Reading a nanobody interface on an M67 family metallopeptidase, one replacement at a time

The surface covered by the binder joins one face of a helix, partly greasy and partly charged, to a nearby loop rich in aromatic side chains. It belongs to an M67 family metallopeptidase from a Chloroflexota bacterium. The binder is a nanobody, a single antibody domain that reaches its target mainly through three loops: CDR1, CDR2 and CDR3. Every structure and every effect on binding described here was computed by a structure prediction model that judged the interface; nothing was measured.

Target sequence: MTLRVPAPVMDRMREHLEAGYPQEACGALIGSAEDAVYRVTDFRPMRNTITDRPRDRYALDPLEQLQVQKDAEARGLEIIGFAHSHPDHPPVPSRFDADHAWTFYSYVVAAVDKGRLREARAWRLNERQSFDEEPLVVLPPPPAGAGPGGD

Starting nanobody sequence: QVQLQESGGGLVQPGGSLRLSCAASGRISRNFVLGWFRQAPGKGREFVASINWSGGSTDYTDSVKGRFTISRDNAKNTMYLQMNNLKPEDTATYYCARRPPFLPRDIPELYDHWGQGTQVTVSS

Modelled complex:
């Protein structure tokens, strides 16, 4: 499995995840999913609704998630994953992340050290309810006039 | 772009059986849940059963456990509800619907696609 993210999308993701420091920030990965390759087209920033431990937890509003899914489908796309930040912690999913994840989706976890994104890794939930790392490939911007989801 | 079409409703005596079908057309992502709701006259829509399209895991409301069986045929893009030992309180319009898996099962507003409904009437 491989997650492919265009560089401009990675930049928008980084900006949002850094802006949330020192709290966890989160958002949705919008694109197309194939058997072996998830192609990100867009990053949708989302509000972290957690109130008790916002430095090391995140939660998404169900109505916002549904609206993001509807918006993606109107473009012929879908939610294919989620991204969130770990302020001052490694880019490795927590137990809380595992307990609130689903199969199918790619999960990007970004270490945001002192407000700067240091490293991001992509993960998938396996049948044992634990995460396996997958390649995160950042692509150069597409040529002018290329369609959405270009290779 | 997803369209859902129910069939198989009808009139049946108490203790009888019906099989509902929900044919899906258009693109179905592997990671959606299809479900059945029902609505009796003067009542809200009530969750009945659901099936995860990719893994086939099922969920049922308590009042139908042991009597109803949900299944799917991925090749035909069709979900089924086998309803056995039907009771007068099962009388309702039955709807199929779709949601992402990360949303709660029993809140109708969180389902993003709905069929038109099929009538099930259980009368003595």
């Amino acid at each position: 499995m491989t997650l492919r993210v265009p560089a401009p999308v990675m930049d928008r993701m980084r900006e949002h995840l850094e802006a949330g420091y020192p709290q966890e920030a989160c958002g949705a990965l919008i694109g197309s999913a194939e058997d072996a390759v998830y192609r990100v087209t867009d990053f949708r920033p989302m509000r972290n609704t957690i109130t008790d431990r916002p430095r090391d937890r995140y939660a998404l509003d169900p109505l916002e998630q549904l609206q993001v899914q509807k918006d993606a489908e109107a473009r012929g796309l879908e939610i294919i994953g989620f991204a969130h930040s770990h302020p001052d912690h490694p880019p490795v999913p927590s137990r809380f992340d595992a307990d609130h994840a689903w199969t199918f989706y790619s999960y990007v976890v970004a270490a945001v050290d002192k407000g700067r994104l240091r490293e991001a890794r992509a993960w998938r939930l396996n049948e044992r309810q634990s995460f396996d790392e997958e390649p995160l490939v950042v692509l150069p911007p597409p040529p002018a006039g290329a369609g959405p989801g270009g290779d | 772009q997803v369209q859902l079409q129910e069939s198989g409703g009808g009139l049946v005596q108490p203790g009888g059986s019906l099989r509902l079908s929900c044919a899906a057309s258009g693109r179905i992502s592997r990671n959606f849940v299809l479900g059945w709701f029902r609505q009796a006259p003067g009542k809200g829509r009530e969750f009945v059963a659901s099936i995860n399209w990719s893994g086939g895991s099922t969920d049922y409301t308590d009042s139908v456990k042991g009597r109803f069986t949900i299944s799917r045929d991925n090749a035909k893009n069709t979900m089924y509800l086998q309803m056995n030992n039907l009771k007068p309180e099962d009388t309702a319009t039955y709807y199929c619907a779709r949601r992402p898996p990360f949303l709660p099962r029993d809140i109708p507003e969180l389902y993003d696609h709905w069929g038109q409904g099929t009538q099930v009437t259980v009368s003595s």

Residues are numbered sequentially along each chain. On the target, Pro62, Leu63, Gln65, Leu66, Gln69, Lys70 and Glu73 lie on the helix, while Trp102, Phe104 and Tyr105 lie in the aromatic loop. In the starting nanobody, CDR3 does most of the work: Leu103 and Leu110 cover the greasy end of the helix, Phe102 spreads over several residues, and Arg98 forms a salt bridge with target Glu73. Asp112 sits near that same Glu73 with a like charge. Each variant below is built from the working design, the best found so far, and replaces it only if predicted to be better.

What happens when CDR2 takes p.Asn52Ser and CDR3 takes p.Phe102Leu together?

Result: The pair is predicted to be helpful, and it becomes the working design. Binder Phe102 touched target Gln65, Ile79, Phe82, Trp102 and Tyr105; Leu102 instead rests on His100, Ala101 and Trp102. Ser52 now meets Trp102, where Asn52 had no steady contact. Binder Asn31 also gains a hydrogen bond to the backbone of target Ile79. The smaller side chain at 102 may let its neighbors settle better, but the two replacements are not separated.

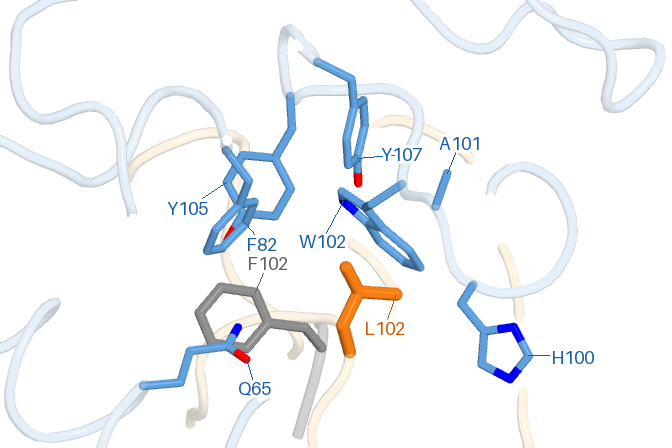
Close-up of p.Phe102Leu with target residues Gln65, His100, Trp102 and Tyr105 among those drawn; the old side chain is gray, the new one orange and the target's residues blue. These views use one predicted model apiece and draw its polar contacts as dashes; the text follows the consensus of the predictions, so the two can differ.

What does p.Phe32Asp do in CDR1?

Result: This replacement is predicted to be harmful, so the working design stays. Phe32 lay against target Gln69, whereas Asp32 has no steady contact, and binder Asn31 loses its hydrogen bond to Ile79. A short, charged side chain probably cannot replace the ring's packing.

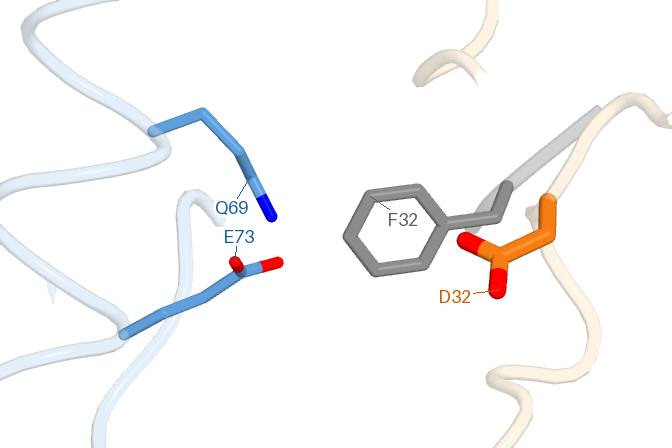
Close-up of p.Phe32Asp with target residues Gln69 and Glu73.

Can CDR3 accept p.Leu103Lys?

Result: Strongly harmful, according to the prediction, and not carried forward. Leu103 packed on target Pro62 and Gln65; Lys103 only grazes Pro62 and Trp102. Binder Leu102 also leaves Ala101 and Trp102, and binder Pro104 leaves Pro62. Ser54 gains a hydrogen bond to target Thr103, evidently not enough to compensate. A charged chain is likely a poor match for this greasy spot.

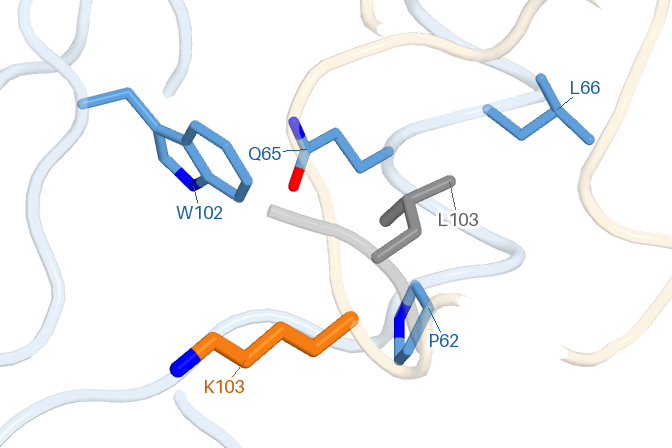
Close-up of p.Leu103Lys with target residues Pro62, Gln65, Leu66 and Trp102.

How does p.Asn31Thr fare in CDR1?

Result: It is predicted to be harmful, and the working design is unchanged. Both side chains pack on target Phe104, but only Asn31 hydrogen-bonds to the backbone of Ile79. The binder's Pro101 backbone also loses its hydrogen bond to Gln65. Losing the amide group of asparagine is a plausible cause.

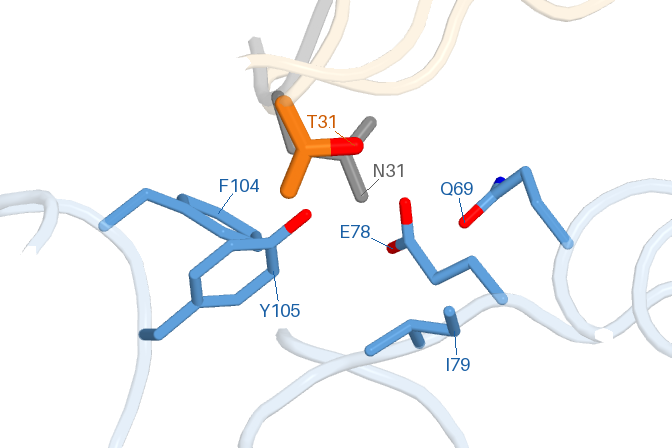
Close-up of p.Asn31Thr with target residues Ile79, Phe104 and Tyr105 among those drawn.

What if position 32 becomes polar but uncharged, through p.Phe32Asn?

Result: The replacement is predicted to be harmful and is set aside. As with aspartate, the packing on target Gln69 disappears and no steady contact takes its place. Since this side chain is neutral, lost packing seems a better explanation than charge alone.

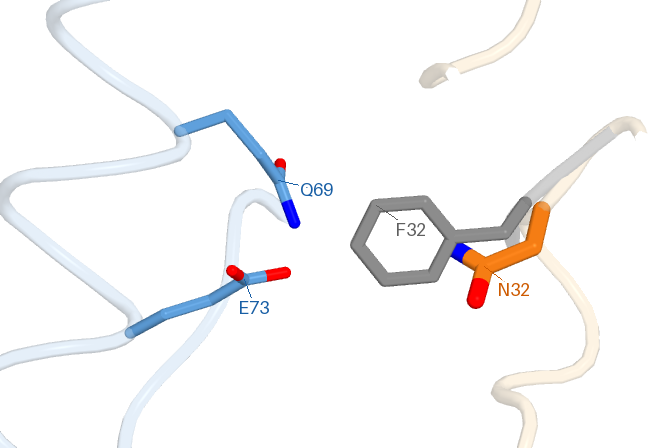
Close-up of p.Phe32Asn with target residues Gln69 and Glu73.

What do p.Ser29Thr and p.Arg30Tyr do together in CDR1?

Result: Together they are predicted to be harmful, and neither is kept. Ser29 had a hydrogen bond to target Glu78, and Thr29 has no steady contact. Position 30 packs on Phe104 either way. The missing hydrogen bond may matter, though this variant cannot show which replacement does the damage.

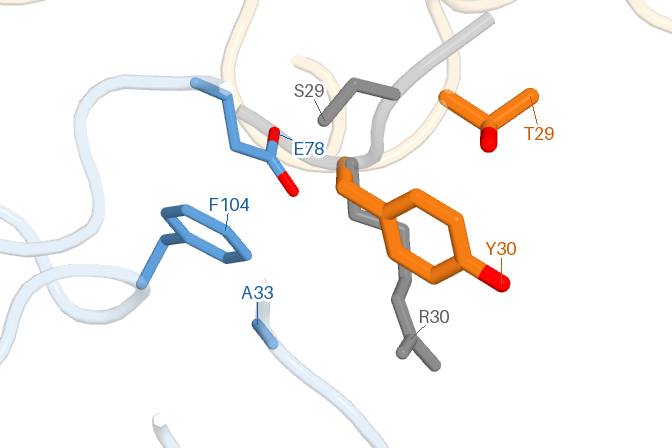
Close-up of p.Ser29Thr and p.Arg30Tyr with target residues Ala33, Glu78 and Phe104.

And p.Arg99Asn with p.Pro100Ile in CDR3?

Result: The pair is predicted to be harmless, with about the same standing as the working design, which is retained. Position 99 has no steady target contact before or after. Pro100 packed on target Leu66 and Gln69; Ile100 packs on Gln65 and Gln69. Elsewhere, Asn31 loses its bond to Ile79 and Phe32 its packing on Gln69, so the contacts do not fully explain the even outcome.

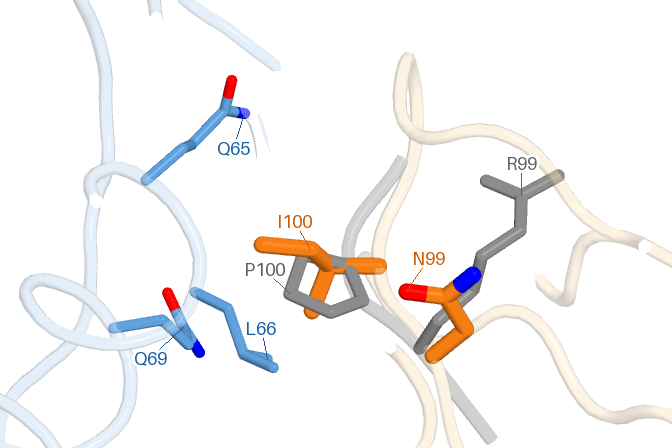
Close-up of p.Arg99Asn and p.Pro100Ile with target residues Gln65, Leu66 and Gln69.

Does p.Arg27Lys, at the edge of CDR1, change anything?

Result: Harmless is the prediction, with no real gain, so the working design remains. Arg27 made only a fleeting contact with target Glu78, and Lys27 makes no steady one. There was probably little here to lose.

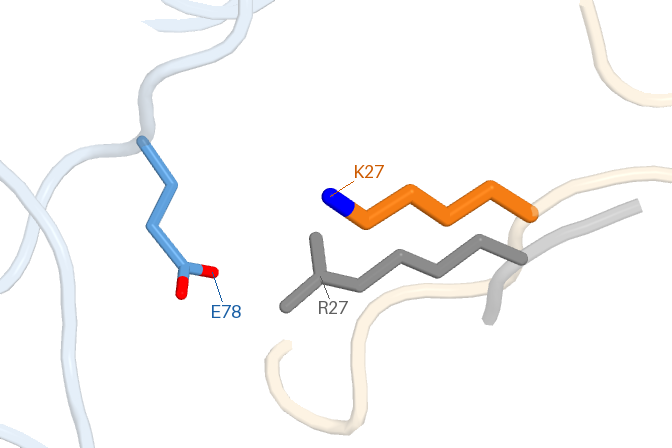
Close-up of p.Arg27Lys with target residue Glu78.

How does CDR3 respond to p.Pro101Val plus p.Leu102Trp?

Result: This combination is predicted to be harmful and is not adopted. Binder Leu102 sat on target His100, Ala101 and Trp102; the new Trp102 of the binder turns to Gln65, Gln69 and Tyr105. Val101 keeps contact with the target's Trp102 but loses the backbone hydrogen bond to Gln65 that Pro101 made. Ser52, Pro100 and Leu103 each lose a contact too. The bulky tryptophan may crowd its neighbors, but the replacements came as a pair.

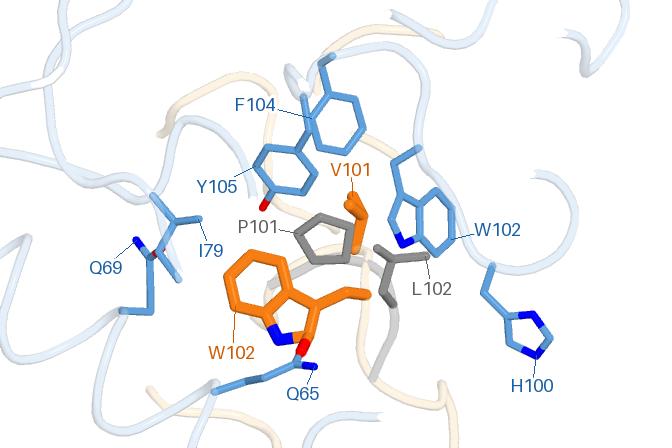
Close-up of p.Pro101Val and p.Leu102Trp with target residues Gln65, Gln69, Trp102 and Tyr105 among those drawn.

What follows from p.Leu110Glu in CDR3?

Result: The change is predicted to be strongly harmful, and the working design stands. Leu110 covered target Pro62 and Leu63. With Glu110 the model no longer settles on a trustworthy placement, so there are no new contacts to interpret. Putting a charge against a greasy patch is the likely problem.

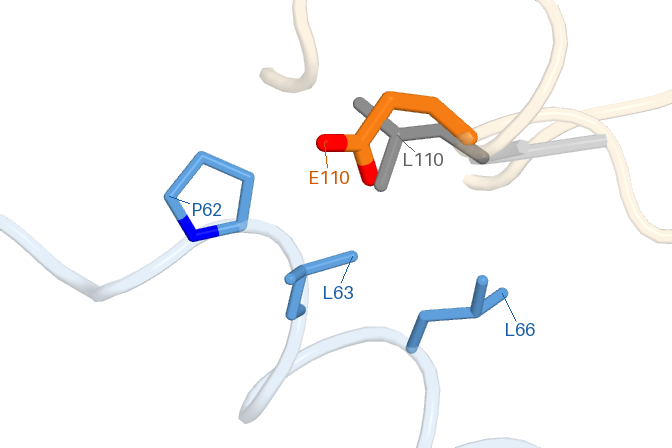
Close-up of p.Leu110Glu with target residues Pro62, Leu63 and Leu66.

What does p.Asp112Tyr bring to the end of CDR3?

Result: It is predicted to be helpful and becomes the working design. Asp112 touched target Leu66 while facing the like charge of Glu73. Tyr112 packs on Leu66, Lys70 and Glu73, and hydrogen-bonds to Glu73. The Pro101 backbone gives up its bond to Gln65. A neutral ring that can both pack and hydrogen-bond probably suits this mixed patch better than an acid.

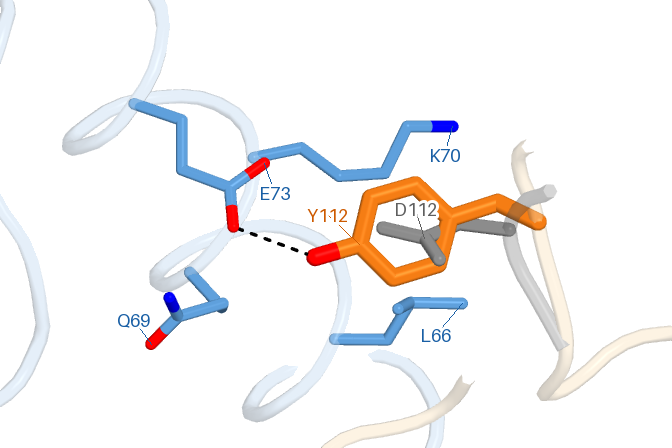
Close-up of p.Asp112Tyr with target residues Leu66, Gln69, Lys70 and Glu73.

What if p.Phe32Asp returns, now alongside p.Ser52Tyr in CDR2?

Result: The two together are predicted to be helpful, and this variant is the new working design. Asp32 replaces packing on target Gln69 with a like charge near Glu73, which looks unfavorable. Tyr52 keeps the contact with Trp102 that Ser52 had, now through an aromatic ring. Asn31 swaps its bond to Ile79 for one to Trp102, and Ser54 reaches Phe104. The larger ring may drive the gain, but p.Ser52Tyr was not tested alone.

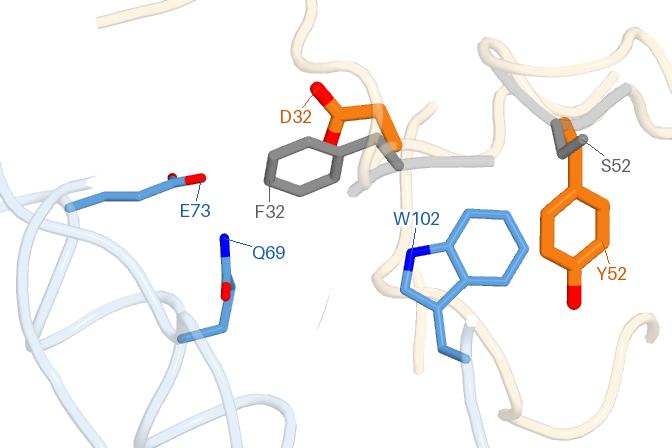
Close-up of p.Phe32Asp and p.Ser52Tyr with target residues Gln69, Glu73 and Trp102.

Would p.Tyr112Arg, with a positive charge facing Glu73, do as well?

Result: Here the replacement is predicted to be strongly harmful, and Tyr112 stays. Arg112 does form a salt bridge with target Glu73 and still packs on Lys70, but contact with Leu66 is gone. Binder Arg30 and Asn31 also lose hydrogen bonds, to Tyr38 and Trp102. The salt bridge apparently does not repay the loss of the ring's packing.

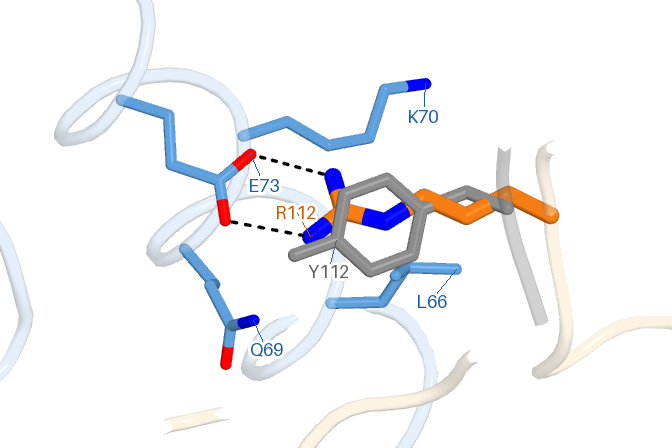
Close-up of p.Tyr112Arg with target residues Leu66, Gln69, Lys70 and Glu73.

How do p.Arg30Leu in CDR1 and p.Leu102His in CDR3 act as a pair?

Result: They are predicted to be strongly harmful together, and both are dropped. Arg30 hydrogen-bonded to target Tyr38 and packed on Phe104; Leu30 has no steady contact. His102 actually gains, packing on His100, Ala101 and Trp102 and hydrogen-bonding to the backbone of His100. Losing the arginine's contacts may weigh more, though the pair leaves this open.

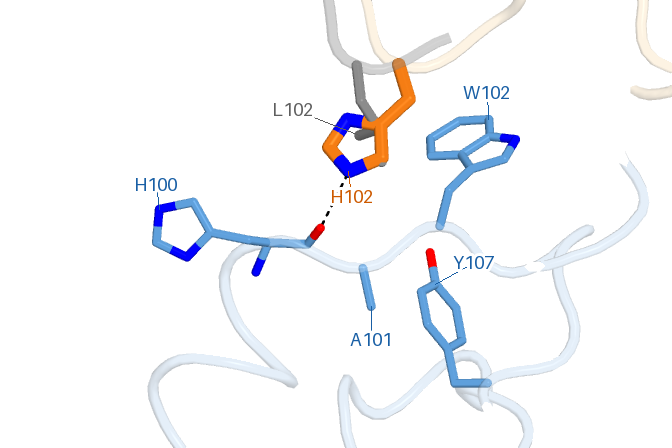
Close-up of p.Leu102His with target residues His100, Ala101, Trp102 and Tyr107.

Can an aromatic ring serve at position 103, through p.Leu103Tyr?

Result: No benefit appears; the replacement is predicted to be strongly harmful, and Leu103 remains. Leu103 packed on target Pro62 and Gln65, but Tyr103 moves to His100 and Trp102. Asn31 exchanges its bond to Trp102 for one to Glu78, and Ser54 leaves Phe104. The ring is probably too large for the leucine's place.

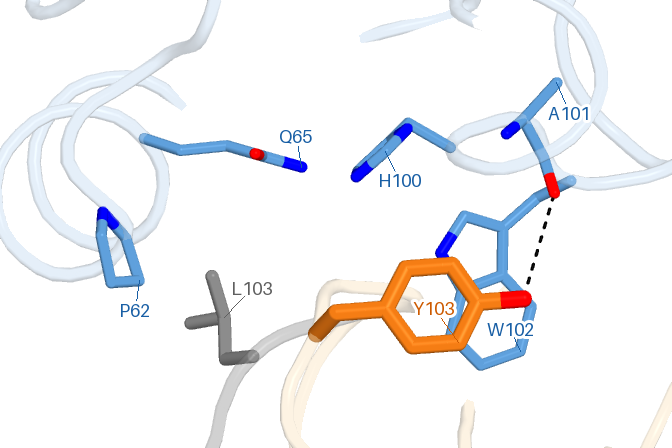
Close-up of p.Leu103Tyr with target residues Pro62, Gln65, His100 and Trp102 among those drawn.

What remains if position 102 loses its side chain, through p.Leu102Gly?

Result: The loss is predicted to be strongly harmful, and the working design keeps Leu102. That leucine packed on target Ala101 and Trp102, while Gly102 hardly meets Trp102. Asn31 loses its bond to Trp102 and Ser54 its contact with Phe104. With no side chain, glycine leaves little to pack against the loop.

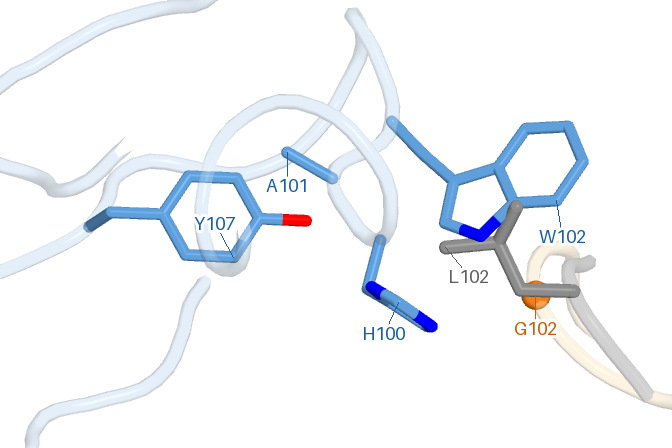
Close-up of p.Leu102Gly with target residues His100, Ala101, Trp102 and Tyr107.

The best design overall is the one carrying p.Phe32Asp, p.Asn52Tyr, p.Phe102Leu and p.Asp112Tyr relative to the start. It is predicted to be far better than the starting nanobody, with a confidently modelled interface.

Best nanobody sequence: QVQLQESGGGLVQPGGSLRLSCAASGRISRNDVLGWFRQAPGKGREFVASIYWSGGSTDYTDSVKGRFTISRDNAKNTMYLQMNNLKPEDTATYYCARRPPLLPRDIPELYYHWGQGTQVTVSS

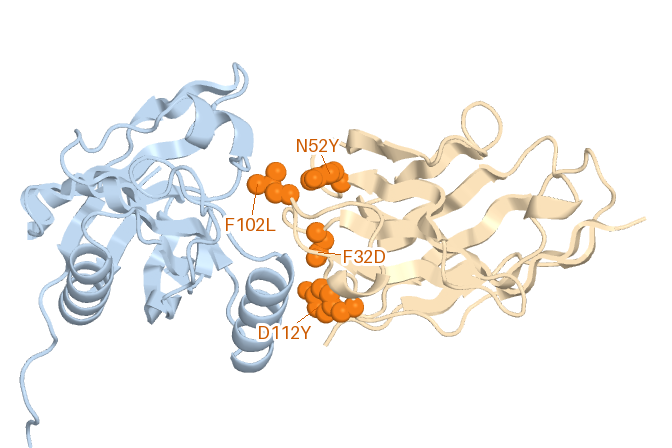
The whole final complex, with the target pale blue, the binder pale orange and the side chains that differ from the start shown as orange spheres.

What does this target want from a binder? The predictions favor greasy, uncharged side chains over the Pro62 end of the helix. Leucine at binder position 103 outranks both lysine and tyrosine, and leucine at 110 outranks glutamate, the only alternative tried there. Near target Glu73, position 112 favors tyrosine over aspartate or arginine, so packing matters there as well as charge; Arg98 already supplies a salt bridge to that glutamate.

Against the aromatic loop, position 102 favors leucine. Glycine is clearly poor on its own, while phenylalanine, tryptophan and histidine were compared only alongside other replacements. Tyrosine at 52 looks promising against target Trp102, but its share of the gain is unproven. Asparagine at 31 is preferred to threonine, and arginine at 30 seems worth keeping, though its replacements were never tested alone.

Position 32 depends on context: aspartate is harmful alone in an earlier working design, yet acceptable within a helpful pair later. Positions 27, 99 and 100 tolerated the changes tried. Above all, the predictions advise against placing charge on the greasy end of the helix, or trading good packing for a single salt bridge.